The surface this antibody Fv covers is made of helices and adjoining loops, with hydrophobic side chains set among polar and charged ones. It belongs to an anti-sigma factor antagonist from Actinomycetes, possibly one domain of the full protein. All structures here are models, so read every effect on binding as a prediction rather than a measurement.

Target sequence: MIFRVLSGTSPARPGEVPVVQVTGELDFHNAARLREALVAIHVDSGKGLVLDLSELTYCDSTGITVLIGVHQRAEAAGGRLVLAAMNTELSRTFAMIGLDQIFSTEPSVEGAVERLESAG

Starting Fv: VH: QVQLQQPGAELVKPGASVKMSCKASGYTFDIVRYTWVKQRPGQGLEWIGDILTLIGLINYNEKFKSKATLTVDTSSSTAYMQLRSLTSEDSAVYYCARLEFKFPKGLRPSEYWGQGTSVTVSS VL: DIVLTQSPVSLAVSLGQRATISCRASESIDDNIGSTHYWYQQKPGQAPKLLIYRASTLASGIPARFSGSGSRTDFTLTIHPVEADDVATYYCQQKKGPSYTFGGGTKLEIK

A model of the two together, with the target as the first chain:
Amino acid sequence: MIFRVLSGTSPARPGEVPVVQVTGELDFHNAARLREALVAIHVDSGKGLVLDLSELTYCDSTGITVLIGVHQRAEAAGGRLVLAAMNTELSRTFAMIGLDQIFSTEPSVEGAVERLESAG
Amino acid sequence: QVQLQQPGAELVKPGASVKMSCKASGYTFDIVRYTWVKQRPGQGLEWIGDILTLIGLINYNEKFKSKATLTVDTSSSTAYMQLRSLTSEDSAVYYCARLEFKFPKGLRPSEYWGQGTSVTVSS
Amino acid sequence: DIVLTQSPVSLAVSLGQRATISCRASESIDDNIGSTHYWYQQKPGQAPKLLIYRASTLASGIPARFSGSGSRTDFTLTIHPVEADDVATYYCQQKKGPSYTFGGGTKLEIK
């Protein structure tokens, strides 16, 4: 379907952990759009980043490469990437191939935000 | 179909090293995990380690950390394992396996195995 | 390391009957999203083949007469009906601990 990147970051939120929702299919055709959207979110600020994957329906190796790049940039800035609300099939596939050793995950967006707001 | 090609046999001397390959042929676009497994004659399976392509994330069984080194060459779709300081205990068949990441609806991850490399360490 | 104990070590089953293979882990091997338990088949002279991942999900191309069940520490592989092609050694594996250990194997023969 249609690929969308929706920012849920609110200036009024204490701690200002950015939340970005990725909707649809993350693949070769739209990886650059996600990269560009994430630059605009200031992931380099050291605050960390939550990616809301609740509406993600497909992800290939190009999509995973983007997520790895975001992970590395967040850590270089002193923050962390947290993947939130992955469905069970995606979560099990990540674990089977070993990607859960790279990414922090949380079952909910709220839990992911709380994790980053409370962590050092 | 992905097929994994491993050399059939290696005869090596004690104390030497051997580097064996696991070459994927066919269609290979995805992030993959290569896994290496040891099986001594008449014995069970023993996990050596795995390597995730692109970023080179490597996990070793602690028993093999000083024995084995895992690498990949993504341009040739080939995984490698080097065994060092060989002894008779290293005589075994060494299998590689390749797990491909996929997340289309209704599809499952695919795991492919090579037919193994028989390493014989002669005293 | 997490120890996986398979039973029986070997069994002989008549064609068309049920084979049941048990695997017990020394501690729970569940993670946050399910079990880390796997079943493999290895026929003589061949590489292992994945039968079942995450305790109960059949791998691609595996016939429905294979089934897996269990959670935490106790896992079962069931083959029903047993066919001649099922002569093999069956291994369980866990991927929860720092070393992804295998069970000792169970050899299935036709009676």

Binder residues are marked HC (heavy chain) or LC (light chain), and unmarked residues belong to the target. Numbering runs sequentially along each chain instead of following an antibody scheme. Each trial modifies the reference, the best design so far, and is compared with it.

## Trial 1: Both chains

Following HC D30S, HC R33I, HC P104F and LC Y100R, the binder is predicted to hold the target about as tightly as the reference. In CDR-H3, HC F104 extends the proline's contact with Y58 to C59 and L90. In CDR-H1, HC I33 still rests on I97 but cannot make the arginine's hydrogen bond to the M96 backbone, and HC S30 loses a faint contact with S61. LC Y100 and HC N59 both lose their bonds to Q101. Added packing may offset the polar losses, and the reference stays.

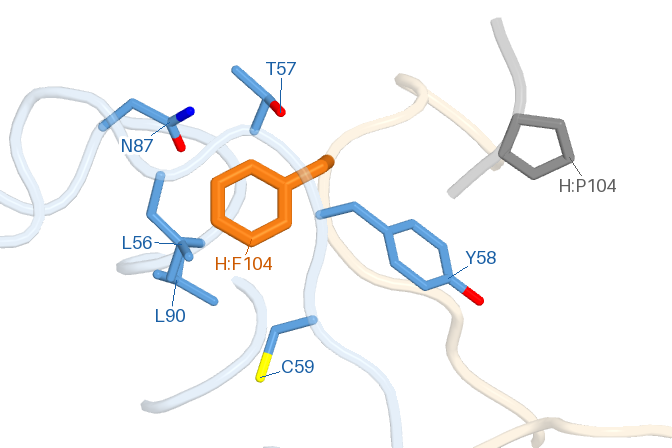
HC P104F near target Y58, C59 and L90, with the old binder laid onto the new pose, the old side chain gray, the new one orange and target residues blue. Throughout, dashed lines are the polar contacts of just the one model drawn; the text counts only contacts that most of the models share.

## Trial 2: CDR-H1

The HC F29N, D30K, R33Y variant is set against the reference, and its predicted binding is far inferior. HC F29 and HC D30 only graze S61 beforehand, while HC R33 engages M96 and I97. The variant cannot be placed reliably on the target, so contacts cannot show which change is responsible. None is kept.

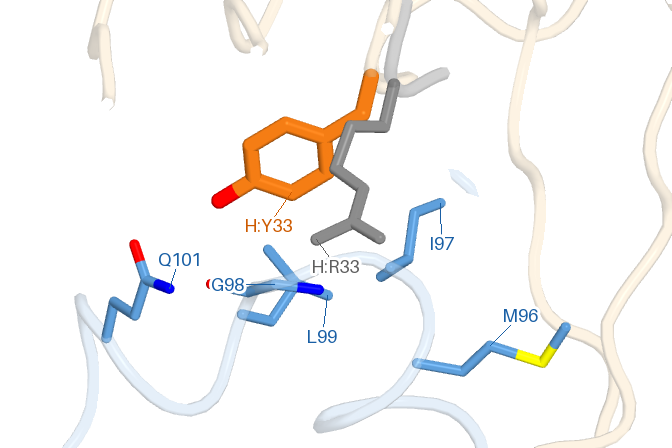
HC R33Y near target M96, I97 and G98, with the variant laid onto the earlier design's pose.

## Trial 3: CDR-H2

HC L54I is predicted to enhance affinity. The leucine just reaches T65, whereas the isoleucine lies against both T65 and I68. Branching closer to the backbone probably fits this helical surface better. In CDR-H3, HC F103 also gains a backbone-to-backbone hydrogen bond with C59. This variant becomes the reference.

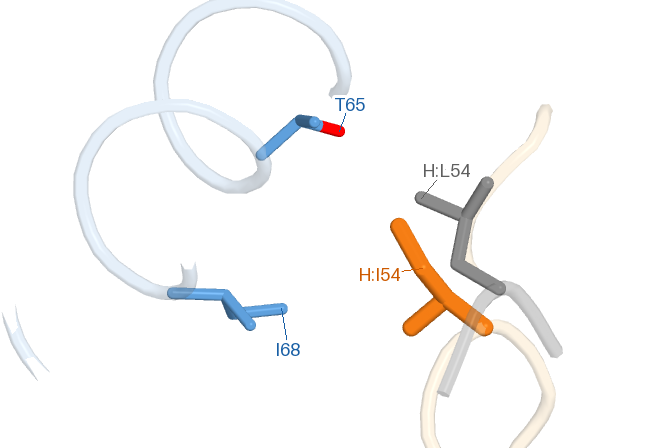
HC L54I beside target T65 and I68.

## Trial 4: CDR-L1

As a result of LC I33P, predicted affinity decreases. Both side chains sit against S91 and R92, but the isoleucine's backbone also hydrogen-bonds to R92. Proline has no backbone NH and restricts the loop's shape, and that bond disappears. HC R33 also loses contact with I97, and HC L99 with M96 and I97. These losses plausibly explain the decline in this setting, and the change is dropped.

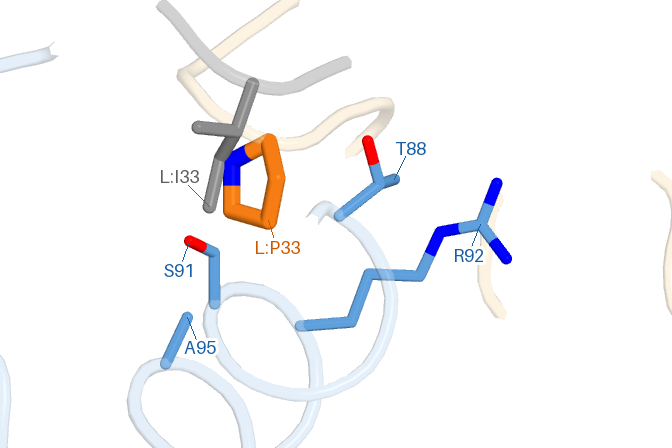
LC I33P beside target S91, R92 and A95.

## Trial 5: CDR-L1 again

With LC G34S, modeled binding goes down. Glycine and serine both merely brush R92, so direct contacts do not explain the result. Glycine allows backbone angles that serine disfavors, and replacing it may shift the fit: HC R33 and HC L99 leave I97, although new contacts form with M96. The glycine stays.

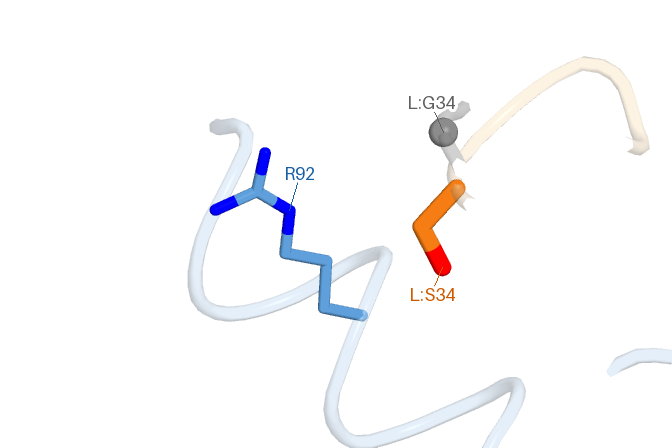
LC G34S near target R92.

## Trial 6: CDR-H3 and CDR-L2

In the models, HC P109R with LC R54E appears to compromise binding severely. In the reference, HC P109 rests on M96, and LC R54 lies against R92 despite their like charges. Glutamate looks a natural partner for R92, but the other change puts a long, charged side chain at a hydrophobic contact. No dependable pose emerges to separate their effects, and both are discarded.

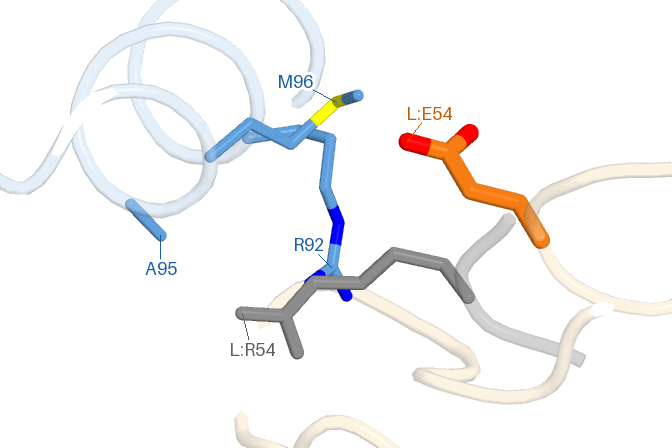
LC R54E near target R92, A95 and M96.

## Trial 7: CDR-H2 and CDR-H3

Following HC I54Y, E100L and F103I, the binder is expected to bind less tightly. HC Y54 retains the contacts with T65 and I68, and HC L100 loses only a marginal one with I97. HC F103, however, spreads across T57, Y58, N87, E89 and L90 and bonds to the C59 backbone, whereas HC I103 only skims Y58 and T93. Losing the broad ring is the likeliest cause, though it is not tested alone. The reference stands.

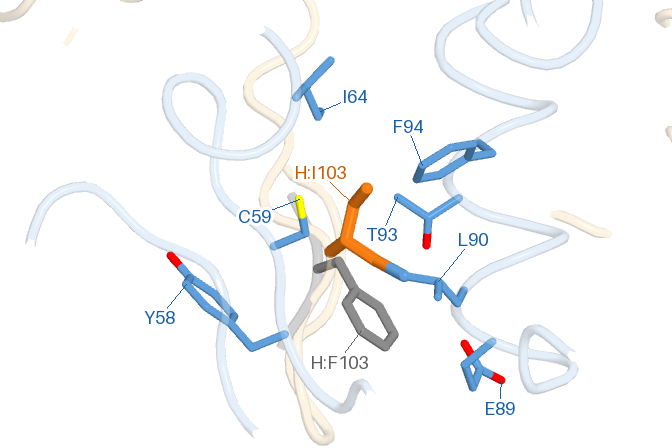
HC F103I among target Y58, C59, E89, L90 and T93.

## Trial 8: Across the heavy chain

Set against the reference, the HC V32I, N59V, G106R variant has far inferior computed binding. Valine cannot reproduce the hydrogen bond from HC N59 to Q101, but trial 1 loses that bond with no net penalty. HC V32 and HC G106 have only fleeting contacts, with I97 and E89 respectively. Without a trustworthy pose the cause remains open, and nothing carries forward.

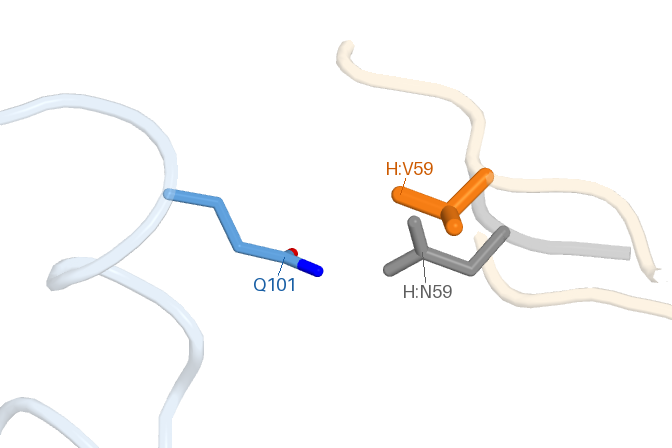
HC N59V near target Q101.

## Trial 9: CDR-H1 and CDR-H2

HC I31S with HC L52I is predicted to reduce affinity. HC I31 covers S61 and I64, while the small, polar serine makes no lasting contact. HC I52 settles on G98, which the leucine only grazes. HC D30 gains a hydrogen bond to S61, but HC F101 loses F94 and L99. Reduced hydrophobic coverage probably outweighs the gains, and both changes are dropped.

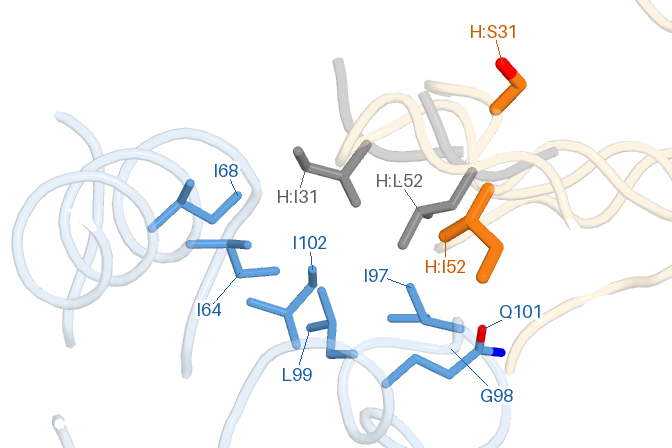
HC L52I and HC I31S near target I64, I97, G98 and I102.

## Trial 10: CDR-H3

As a result of HC F101N and G106Q, predicted affinity decreases sharply. In the reference, the HC F101 ring nestles among C59, I64, T93, F94, I97 and L99, while HC G106 hardly meets E89. Asparagine is smaller and polar, a poor match for such a greasy site. That makes it the main suspect, but the changes come together and yield no reliable pose. Neither is retained.

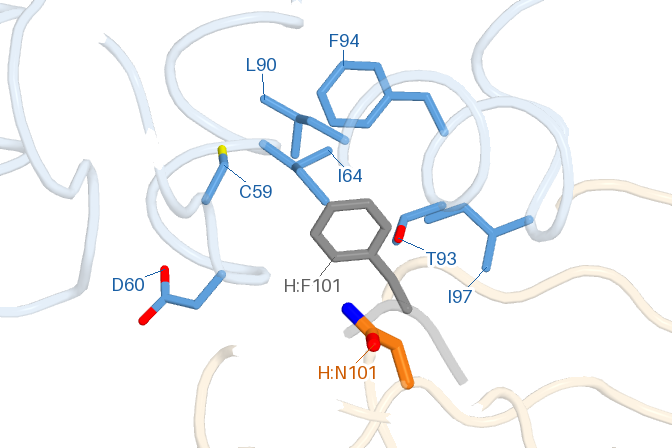
HC F101N among target C59, I64, T93, F94 and I97.

## Trial 11: A charge in CDR-H3

With HC E100R, computed binding goes down. The glutamate has only a glancing contact with I97, and the variant's placement is uncertain, so contacts offer no explanation. Reversing the charge might disturb the loop that presents HC F101. The glutamate stays.

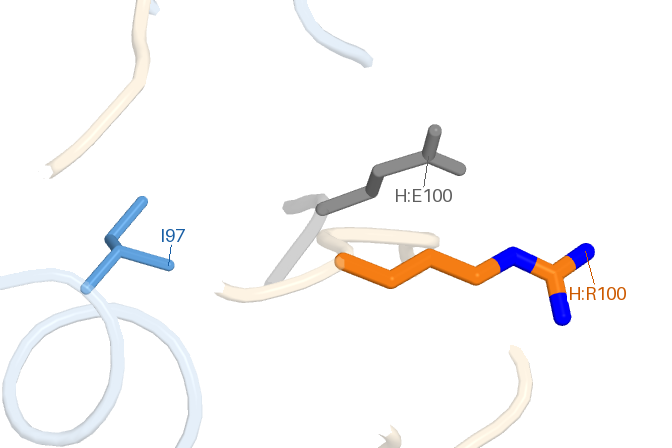
HC E100R near target I97.

## Trial 12: CDR-H1 and CDR-H3

In the models, the combination of HC R33K, K105R and G106N appears to boost binding. HC K33, still a long hydrogen-bond donor, preserves the bond to the M96 backbone and the contact with I97. HC K105 only brushes T57, but HC R105 lies against E89 and bonds to it through its own backbone. HC N106 has no persistent contact. The closer hold on E89 may account for the gain, and all three changes enter the reference.

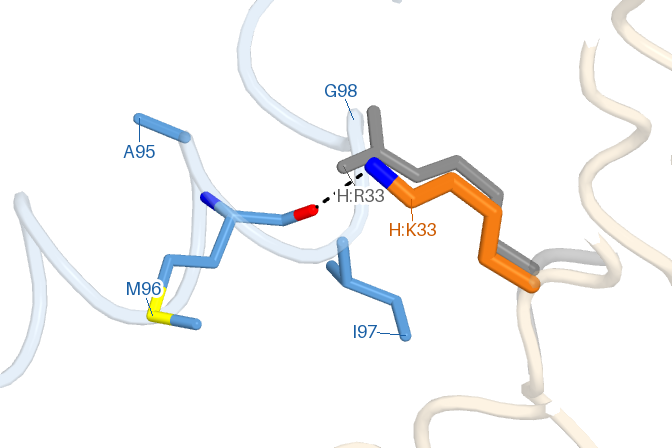
HC R33K beside target A95, M96, I97 and G98.

## Trial 13: CDR-H2 and CDR-L1

Following HC L52T and LC T36D, the binder is predicted to bind more tightly. HC L52 loosely borders I97, G98, L99 and I102, whereas the smaller threonine, with its hydroxyl, hydrogen-bonds to the I97 backbone. HC I55 gains contact with L99 and HC L57 with G98, while the bond from HC N59 to Q101 disappears. LC position 36 has no steady contact before or after, so the threonine is the likelier contributor. Both changes are kept.

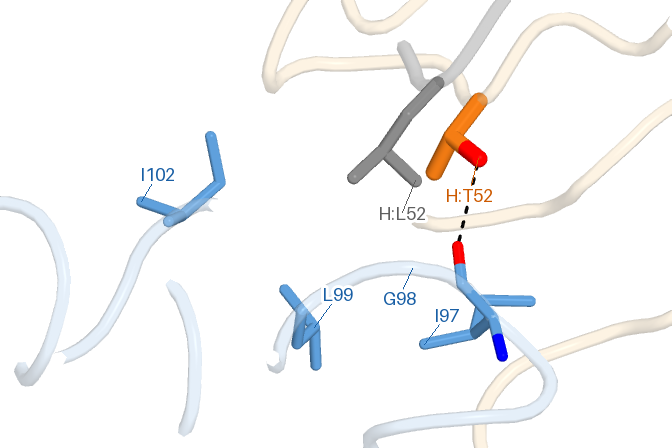
HC L52T beside target I97, G98, L99 and I102.

## Trial 14: Three loops

The variant with HC I55V, HC P104K, HC N106G and LC I33P shows predicted binding superior to the reference. HC V55 keeps I68 and I102 but gives up L99. HC K104 lies against Y58, where the proline by now only grazes E89, and the restored HC G106 bonds to E89 through its backbone.

LC P33 again keeps S91 and R92 while losing the backbone bond, but this time LC D31 forms a salt bridge with R92. The new contacts may compensate for a change that lowers predicted affinity alone in trial 4. All four changes join the reference.

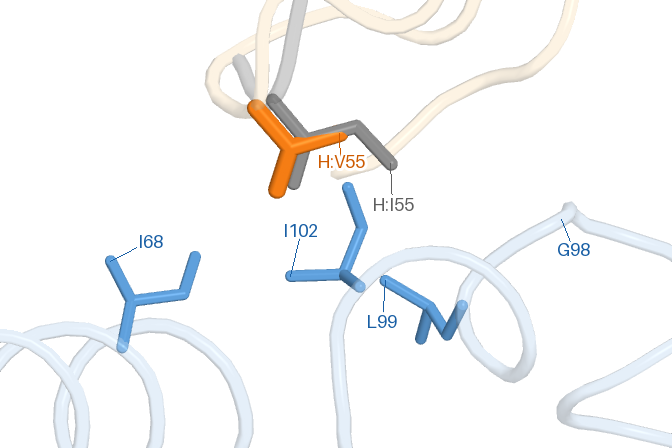
HC I55V near target I68, L99 and I102.

## Trial 15: CDR-H1 and CDR-L1

Together, HC I31V, LC P33K and LC Y38R are predicted to be roughly affinity-neutral. HC V31 preserves the isoleucine's packing against S61 and I64 and its backbone bond to S61. LC K33 loses the proline's contacts with S91 and R92, with no evident net cost, and LC position 38 remains at the fringe of M96. The reference is unchanged.

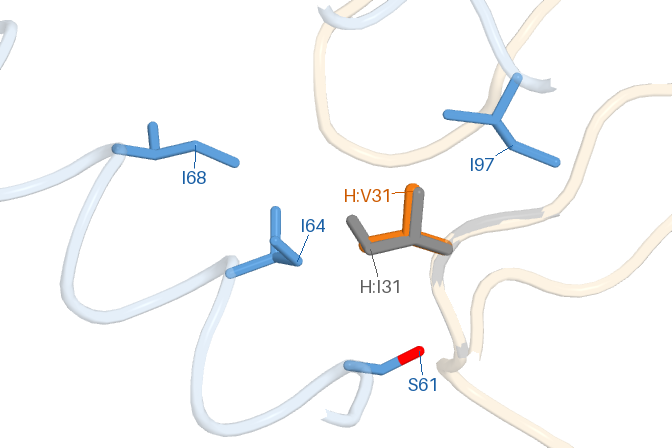
HC I31V near target S61 and I64.

## The resulting design

The best design comes from trial 14, with a confidently modeled interface and predicted binding far better than the start. It carries HC R33K, L52T, L54I, I55V, P104K and K105R, plus LC I33P and T36D.

Final Fv: VH: QVQLQQPGAELVKPGASVKMSCKASGYTFDIVKYTWVKQRPGQGLEWIGDITTIVGLINYNEKFKSKATLTVDTSSSTAYMQLRSLTSEDSAVYYCARLEFKFKRGLRPSEYWGQGTSVTVSS VL: DIVLTQSPVSLAVSLGQRATISCRASESIDDNPGSDHYWYQQKPGQAPKLLIYRASTLASGIPARFSGSGSRTDFTLTIHPVEADDVATYYCQQKKGPSYTFGGGTKLEIK

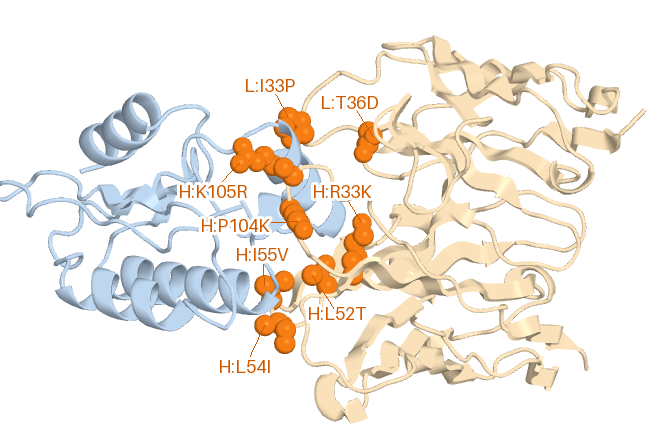
The whole final complex, with the target pale blue, the binder pale orange and side chains that differ from the start shown as orange spheres.

## What this target wants

The predictions favor a hydrophobic center built on two aromatic rings. HC F101 sits among I64, F94, I97 and L99, and HC F103 spans L56 to C59, E89 and L90. Around them, nonpolar side chains cover the helices: isoleucine or valine at HC 31 against I64, HC V55 and HC L57 against I102, and HC L99 and HC P109 against M96. Isoleucine is favored over leucine at HC 54, although it is not a main contact in the final model.

Polar groups are favored where they have a specific partner. HC K33 and HC T52 bond to the backbone of M96 and I97, and LC K95 to that of A95. The backbones of HC F103 and HC G106 bond to C59 and E89, and LC D31 pairs with R92. Hydrogen bonds to Q101 appear dispensable.

The predictions argue against shrinking either ring or putting a small polar residue at HC 31, though that evidence comes from combined changes. Single changes disfavor arginine at HC 100 and serine at LC 34, even though those positions scarcely meet the target. Proline at LC 33 is disfavored alone and is supported only alongside its companion changes.